Client: An arginine on my target, the tRNA-binding domain of Escherichia coli methionine--tRNA ligase, meets a pair of aspartates on my nanobody.

The target is: DFAKVDLRVALIENAEFVEGSDKLLRLTLDLGGEKRNVFSGIRSAYPDPQALIGRHTIMVANLAPRKMRFGISEGMVMAAGPGGKDIFLLSPDAGAKPGHQVK

The starting nanobody is: QLQLQESGPGLVKPSETLSLTCTVSGGSVSLALVYWGWIRQPPGKGLEWIGHIDIDEGTEYNPSLENRVTISVDTSKNQFSLKLSSVTAADTAVYYCARINMMTREIDHRGQGTLVTVSS

Predicted complex (target, then binder):
């Protein structure tokens, strides 16, 4: 089952609030020449989205696009923790590059 | 292990709102890569998908019902819910909550179901 989920390193090129939502951030993710728009429910743990810009994270790259009331989400970022302010994005070590596959 | 339990009134008057809650135990409603969904079975008929929600607030509803349906998640109570407004006798059914694999679109767990009757 793990091999059926395409997990990739992504660079967070932009992160911003979603007007009208107290839960979502809109992330622009770079997968190494391909960009994705992703809505993620991490706002409570990342109330300063500008601090996310430049970070690498792990995302699911092979989800069908999901329609949300704010637009289309083209993936899902991976996080750990119980929720609330305790949501922690997964990040690779230094040296990993956008598009690298998680194995 | 993971259990889904439906709760709510078994009798709803016409034109009112049907409201059901699904309590998740043995797992978290905050789980990635799943949908939390509602399905129903009217008497003598097959299963009908109502809609589903994910932890990032992505929703999808059956087009025949979408103007009357709201599905929501309460992470603090580890629950998700269904509201179906303006009910008629046609909404009488056994209602099930379910966890759906986001990648395959298949149900991997379902509650036992709760009968809701719409009647005066």
């Amino acid at each position: 089952d793990f091999a059926k989920v395409d997990l990739r390193v992504a660079l967070i090129e932009n992160a911003e609030f979603v007007e009208g939502s107290d839960k979502l951030l809109r992330l622009t993710l770079d997968l190494g020449g391909e960009k994705r728009n992703v809505f993620s429910g991490i706002r409570s743990a990342y109330p300063d989205p500008q601090a996310l810009i430049g970070r690498h994270t792990i995302m699911v790259a092979n989800l069908a696009p999901r329609k949300m009331r704010f637009g289309i989400s083209e993936g899902m970022v991976m996080a750990a923790g119980p929720g609330g302010k305790d949501i922690f994005l997964l990040s690779p070590d230094a040296g990993a590059k956008p598009g690298h596959q998680v194995k | 292990q993971l259990q889904l339990q439906e709760s709510g009134p078994g009798l709803v008057k016409p034109s009112e709102t049907l409201s059901l809650t699904c309590t998740v135990s043995g797992g978290s409603v905050s789980l990635a890569l799943v949908y939390w969904g509602w399905i129903r079975q009217p008497p003598g008929k097959g299963l009908e998908w109502i809609g589903h929600i994910d932890i990032d607030e992505g929703t999808e509803y059956n087009p025949s019902l979408e103007n009357r349906v709201t599905i929501s998640v309460d992470t603090s109570k580890n629950q998700f819910s269904l509201k179906l407004s303006s009910v008629t006798a046609a909404d009488t059914a056994v209602y099930y909550c379910a966890r759906i694999n986001m990648m395959t679109r298949e149900i991997d767990h379902r509650g036992q179901g709760t009968l809701v009757t719409v009647s005066s």

How do they fit together?

Consultant: That arginine is R66, numbering each chain sequentially, with no antibody scheme. It forms salt bridges with binder D54 and D56 in CDR2, while binder E57 pairs with target K23. Binder L33 in CDR1 and M102 and M103 in CDR3 cover a largely hydrophobic patch around target L63. Every structure and outcome here comes from a prediction model, and none from a binding measurement.

Client: The first round is D56N/G58Y in the binder. D56 touches target S40, hydrogen-bonds to the G41 backbone and pairs with R66, while G58 only grazes target K67 and M68. What happens?

Consultant: Computed binding is about level, so the start remains the incumbent, our best design so far. N56 keeps the hydrogen bond but loses the salt bridge, and Y58 lies against target R66 and M68. A loss and a gain may be cancelling.

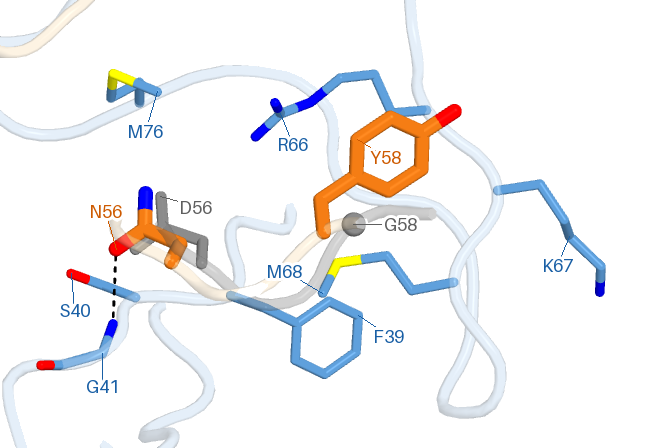
D56N/G58Y near target G41, R66 and M68, with old side chains gray, new ones orange and target residues blue. Each close-up shows one of several predicted models, with close polar atoms joined by dashes; the text follows the consensus of the predictions, so the two can differ.

Client: What about S28F/S30H in CDR1, where neither serine has a lasting contact?

Consultant: That is a better predicted binder and becomes the incumbent. F28 rests on target P82, and H30 on G83 and I87. The rings probably cover a loop the serines leave exposed, though this round cannot divide the credit.

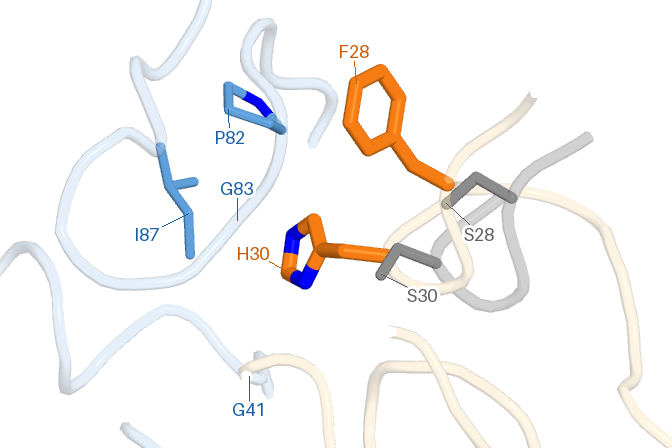
S28F/S30H beside target P82, G83 and I87.

Client: Next is E57Y/M103F. E57 has its salt bridge to target K23, and M103 now sits against target A3.

Consultant: The ranking hardly moves, and neither mutation is kept. Y57 meets target K23 and G41, and F103 spreads over A3, V5, N62 and L63. Losing the salt bridge, along with binder L33's contacts with target L63 and M76, may offset that packing.

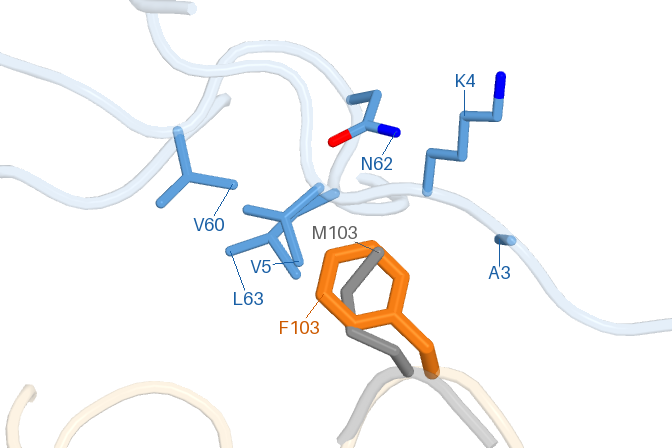
M103F from this pair, near target A3, V5, N62 and L63.

Client: And M103F alone, replacing that methionine beside target A3?

Consultant: The calculation is indifferent, so M103 stays. The ring reaches target V5, N62 and L63, but binder L33 loses target M76 and binder M102 loses R66. It appears to trade one set of contacts for another.

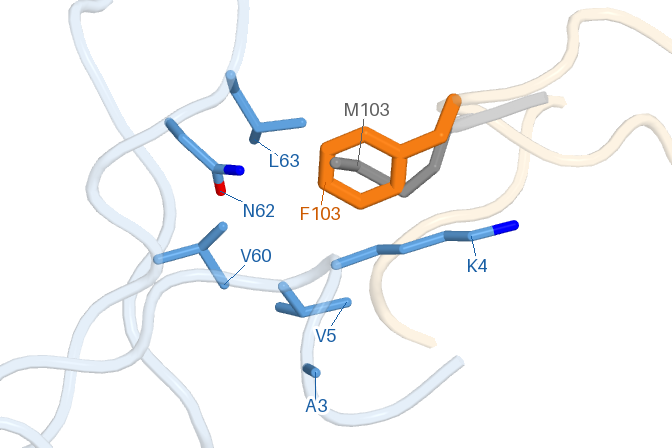
M103F with target A3, V5, N62 and L63.

Client: How does R105L fare in CDR3? That arginine has no regular partner on the target.

Consultant: It ranks about the same and is dropped. Leucine finds no partner either, which probably explains it.

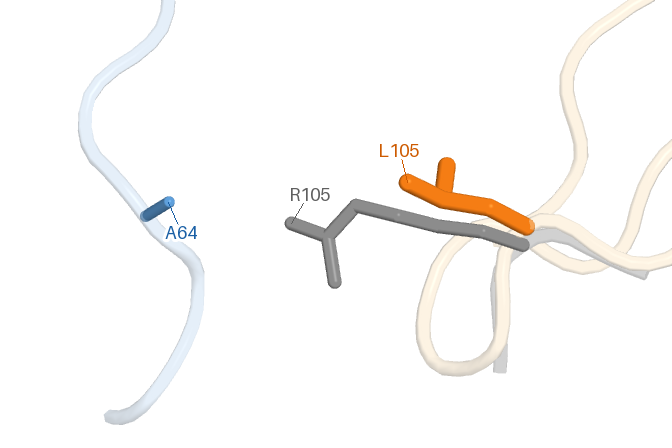
R105L with target A64.

Client: And T59D in CDR2, where the threonine just brushes target K67?

Consultant: Computed binding is essentially unchanged, and the incumbent stands. D59 makes no persistent contact, so a lysine in the vicinity seems insufficient to give an added acid a salt bridge.

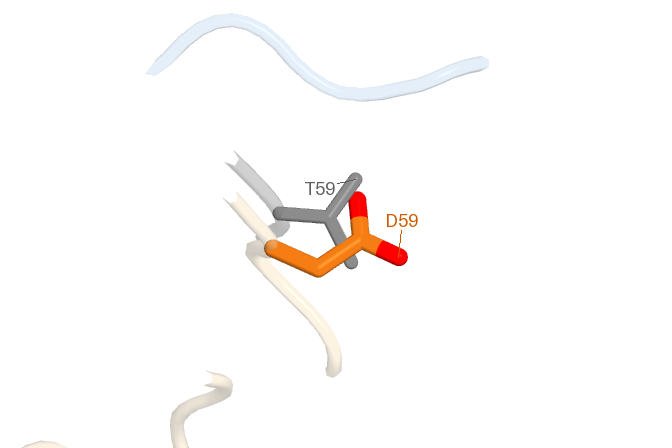
T59D, with no target residue near enough to draw.

Client: In CDR1, A32 sits against target M78. What does A32F do?

Consultant: It is disfavored by the calculation, so alanine stays. F32 touches target M76, M78 and A79, but binder F28 comes off P82 and binder L33 off M76. The larger side chain may gain its surface by displacing its neighbors.

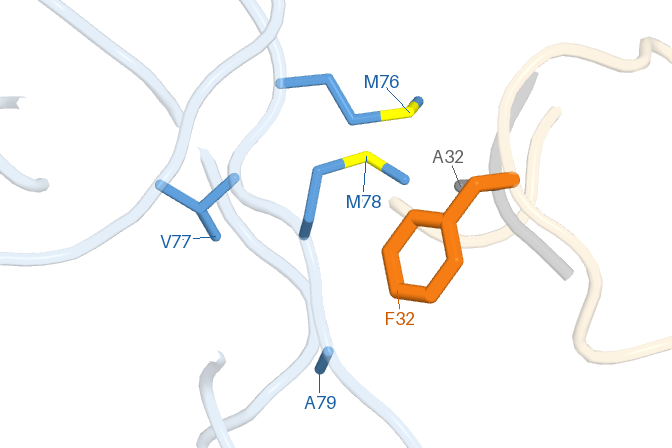
A32F beside target M76, M78 and A79.

Client: What about G58H? The glycine scarcely reaches target K67 and M68.

Consultant: Computed binding goes up, and H58 joins F28 and H30 in the incumbent. Its ring lies against target R66 and M68, and binder D56 now nestles against R66 too. Arginine and methionine both offer good surfaces for a ring, so histidine likely fills space that glycine leaves empty.

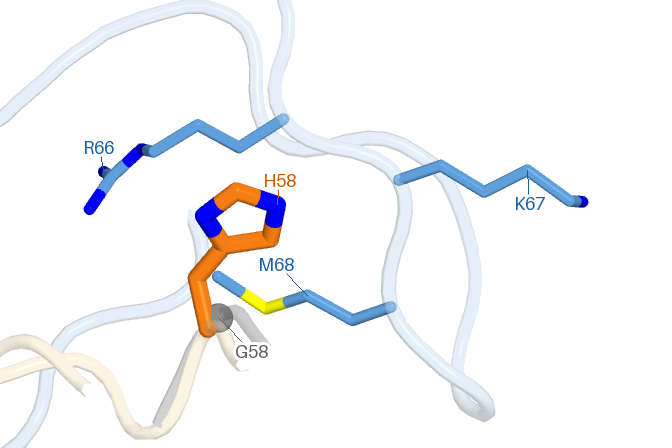
G58H with target R66, K67 and M68.

Client: Then F28S/H58G restores two starting residues. F28 touches target P82, and H58 touches R66 and M68.

Consultant: That is a far poorer predicted binder, and both rings are retained. S28 hydrogen-bonds to the target P82 backbone, but G58 hardly reaches M68, and binder D56 loses its packing against R66. The preceding round points to position 58 as a cause, although this pair cannot isolate it.

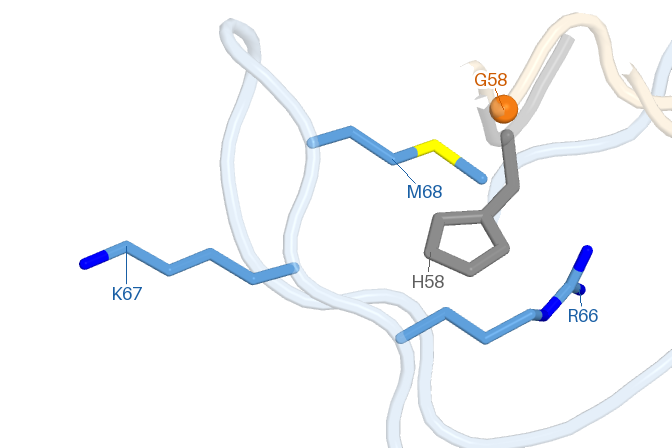
H58G from this pair, near target R66, K67 and M68.

Client: What about H30S by itself? The histidine lies against target G83 and I87.

Consultant: It ranks worse, so H30 stays. Serine makes a hydrogen bond to the target P82 backbone, which apparently does not repay the lost packing.

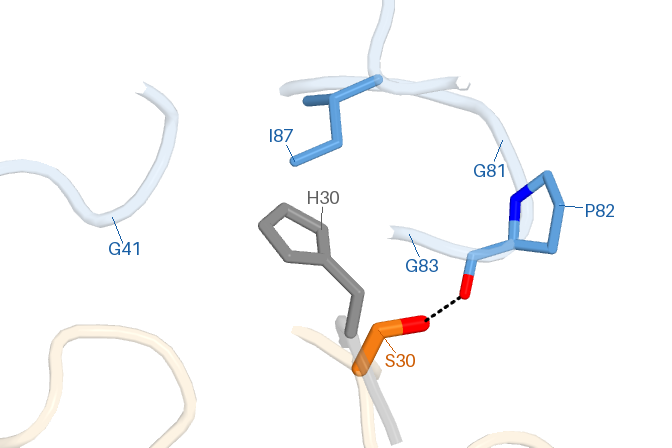
H30S near target P82, G83 and I87.

Client: And H30V, replacing the same ring on target G83 and I87?

Consultant: That is computed to be unfavorable, leaving the incumbent in place. Valine touches target P82 and G83. Like serine, it misses I87, which suggests that histidine's reach matters.

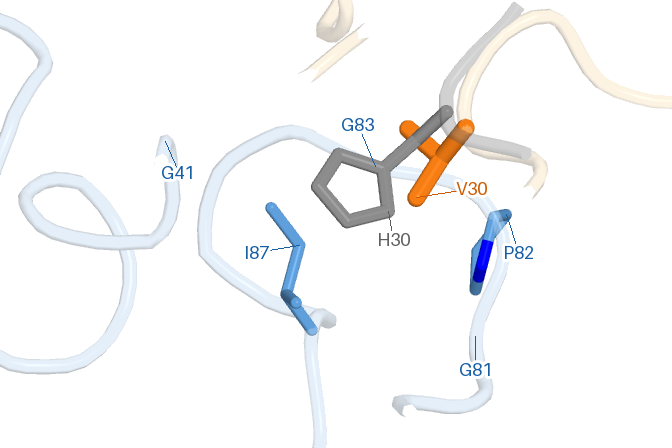
H30V near target P82, G83 and I87.

Client: Next comes D56M. D56 now touches target F39, S40 and R66, with its salt bridge to R66 and hydrogen bond to the G41 backbone.

Consultant: Computed binding goes down sharply, and D56 is kept. The model cannot place this binder reliably, so there are no new contacts to interpret. A likely cause is that the methionine side chain can replace neither polar interaction.

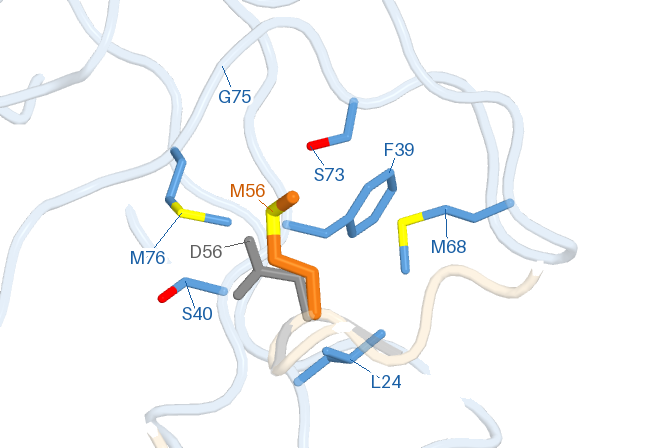
D56M with target F39, S40, M68 and M76.

Client: How about H58Y, where the histidine rests on target R66 and M68?

Consultant: It is favored by the calculation, and Y58 enters the incumbent. Tyrosine keeps both contacts and adds target K67, so the larger ring probably covers this strand more fully.

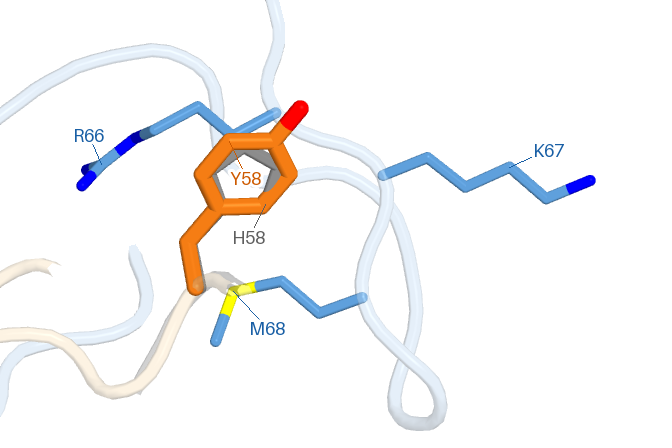
H58Y beside target R66, K67 and M68.

Client: And E57Y on its own? The glutamate touches target K23 and L24 and forms a salt bridge with the lysine.

Consultant: It ranks slightly better and is carried forward. Y57 lies against target K23 and G41, perhaps using the lysine's hydrocarbon stem. The salt bridge and a few contacts elsewhere disappear, which may keep the gain small. No gain shows when it accompanies M103F earlier, so the benefit may depend on context.

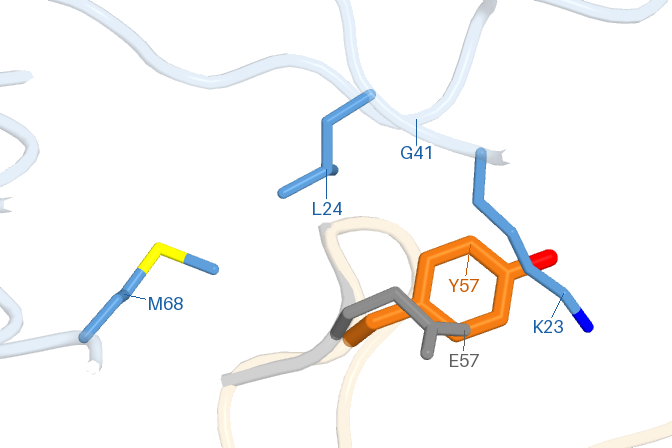
E57Y with target K23, L24 and G41.

Client: What does M103F do in this incumbent? The methionine still touches target A3.

Consultant: Here it gives a poorer predicted binder and is discarded. F103 touches target A3, V5, N62 and L63 with nothing lost elsewhere, so the contacts do not explain the decline.

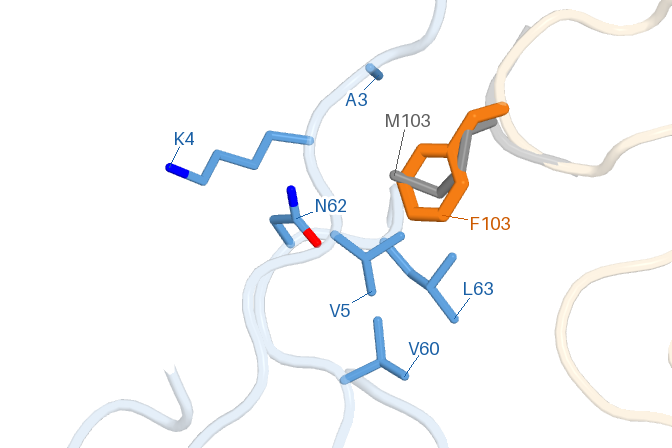
M103F near target A3, V5, N62 and L63.

Client: And F28S alone, replacing the ring on target P82?

Consultant: Computed binding holds about steady, and the incumbent keeps F28. Serine only skims P82, so that packing seems dispensable here. This suggests that H30 supplies most of the gain from S28F/S30H, and H58G most of the loss from F28S/H58G.

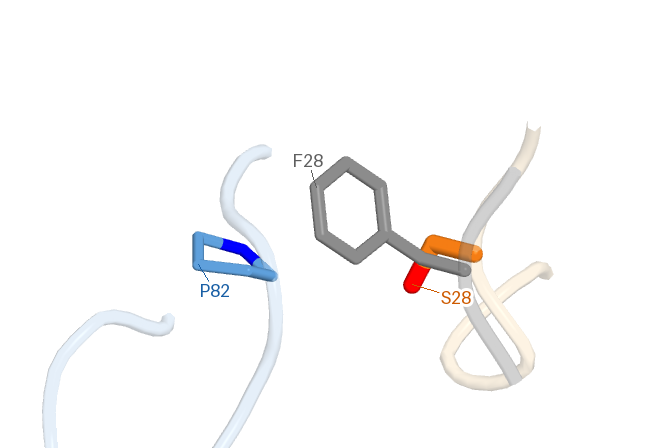
F28S beside target P82.

Client: Which design comes out best overall?

Consultant: The one carrying S28F/S30H/E57Y/G58Y, which ranks far better than the start and has a confidently predicted interface.

Its sequence is: QLQLQESGPGLVKPSETLSLTCTVSGGFVHLALVYWGWIRQPPGKGLEWIGHIDIDYYTEYNPSLENRVTISVDTSKNQFSLKLSSVTAADTAVYYCARINMMTREIDHRGQGTLVTVSS

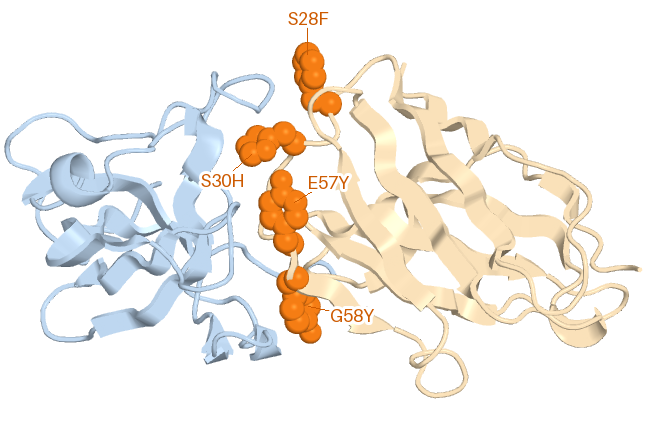
The whole final complex, with the target pale blue, the binder pale orange and side chains that differ from the start as orange spheres.

Client: So what does this target want from a binder?

Consultant: The predictions favor acids and a ring around target R66. Binder D54 and D56 supply the salt bridges, and D56 also hydrogen-bonds to the target G41 backbone. At binder position 58, tyrosine ranks above histidine, and histidine above glycine. That makes the level result for D56N/G58Y look like a real cost of removing the charge, masked by the tyrosine.

They also favor histidine at binder position 30, reaching target G83 and I87, and slightly favor tyrosine at 57, against target K23. Binder L33 and M102 cover the hydrophobic patch, though like D54 they are never varied. The mutations at binder positions 28, 59 and 105 matter little by themselves.

The calculation argues against methionine at binder position 56, shorter side chains at 30 and phenylalanine at 32, while phenylalanine at 103 is neutral at best. Those two phenylalanines touch more of the target without improving predicted binding, so added contact alone is a poor reason to enlarge a side chain.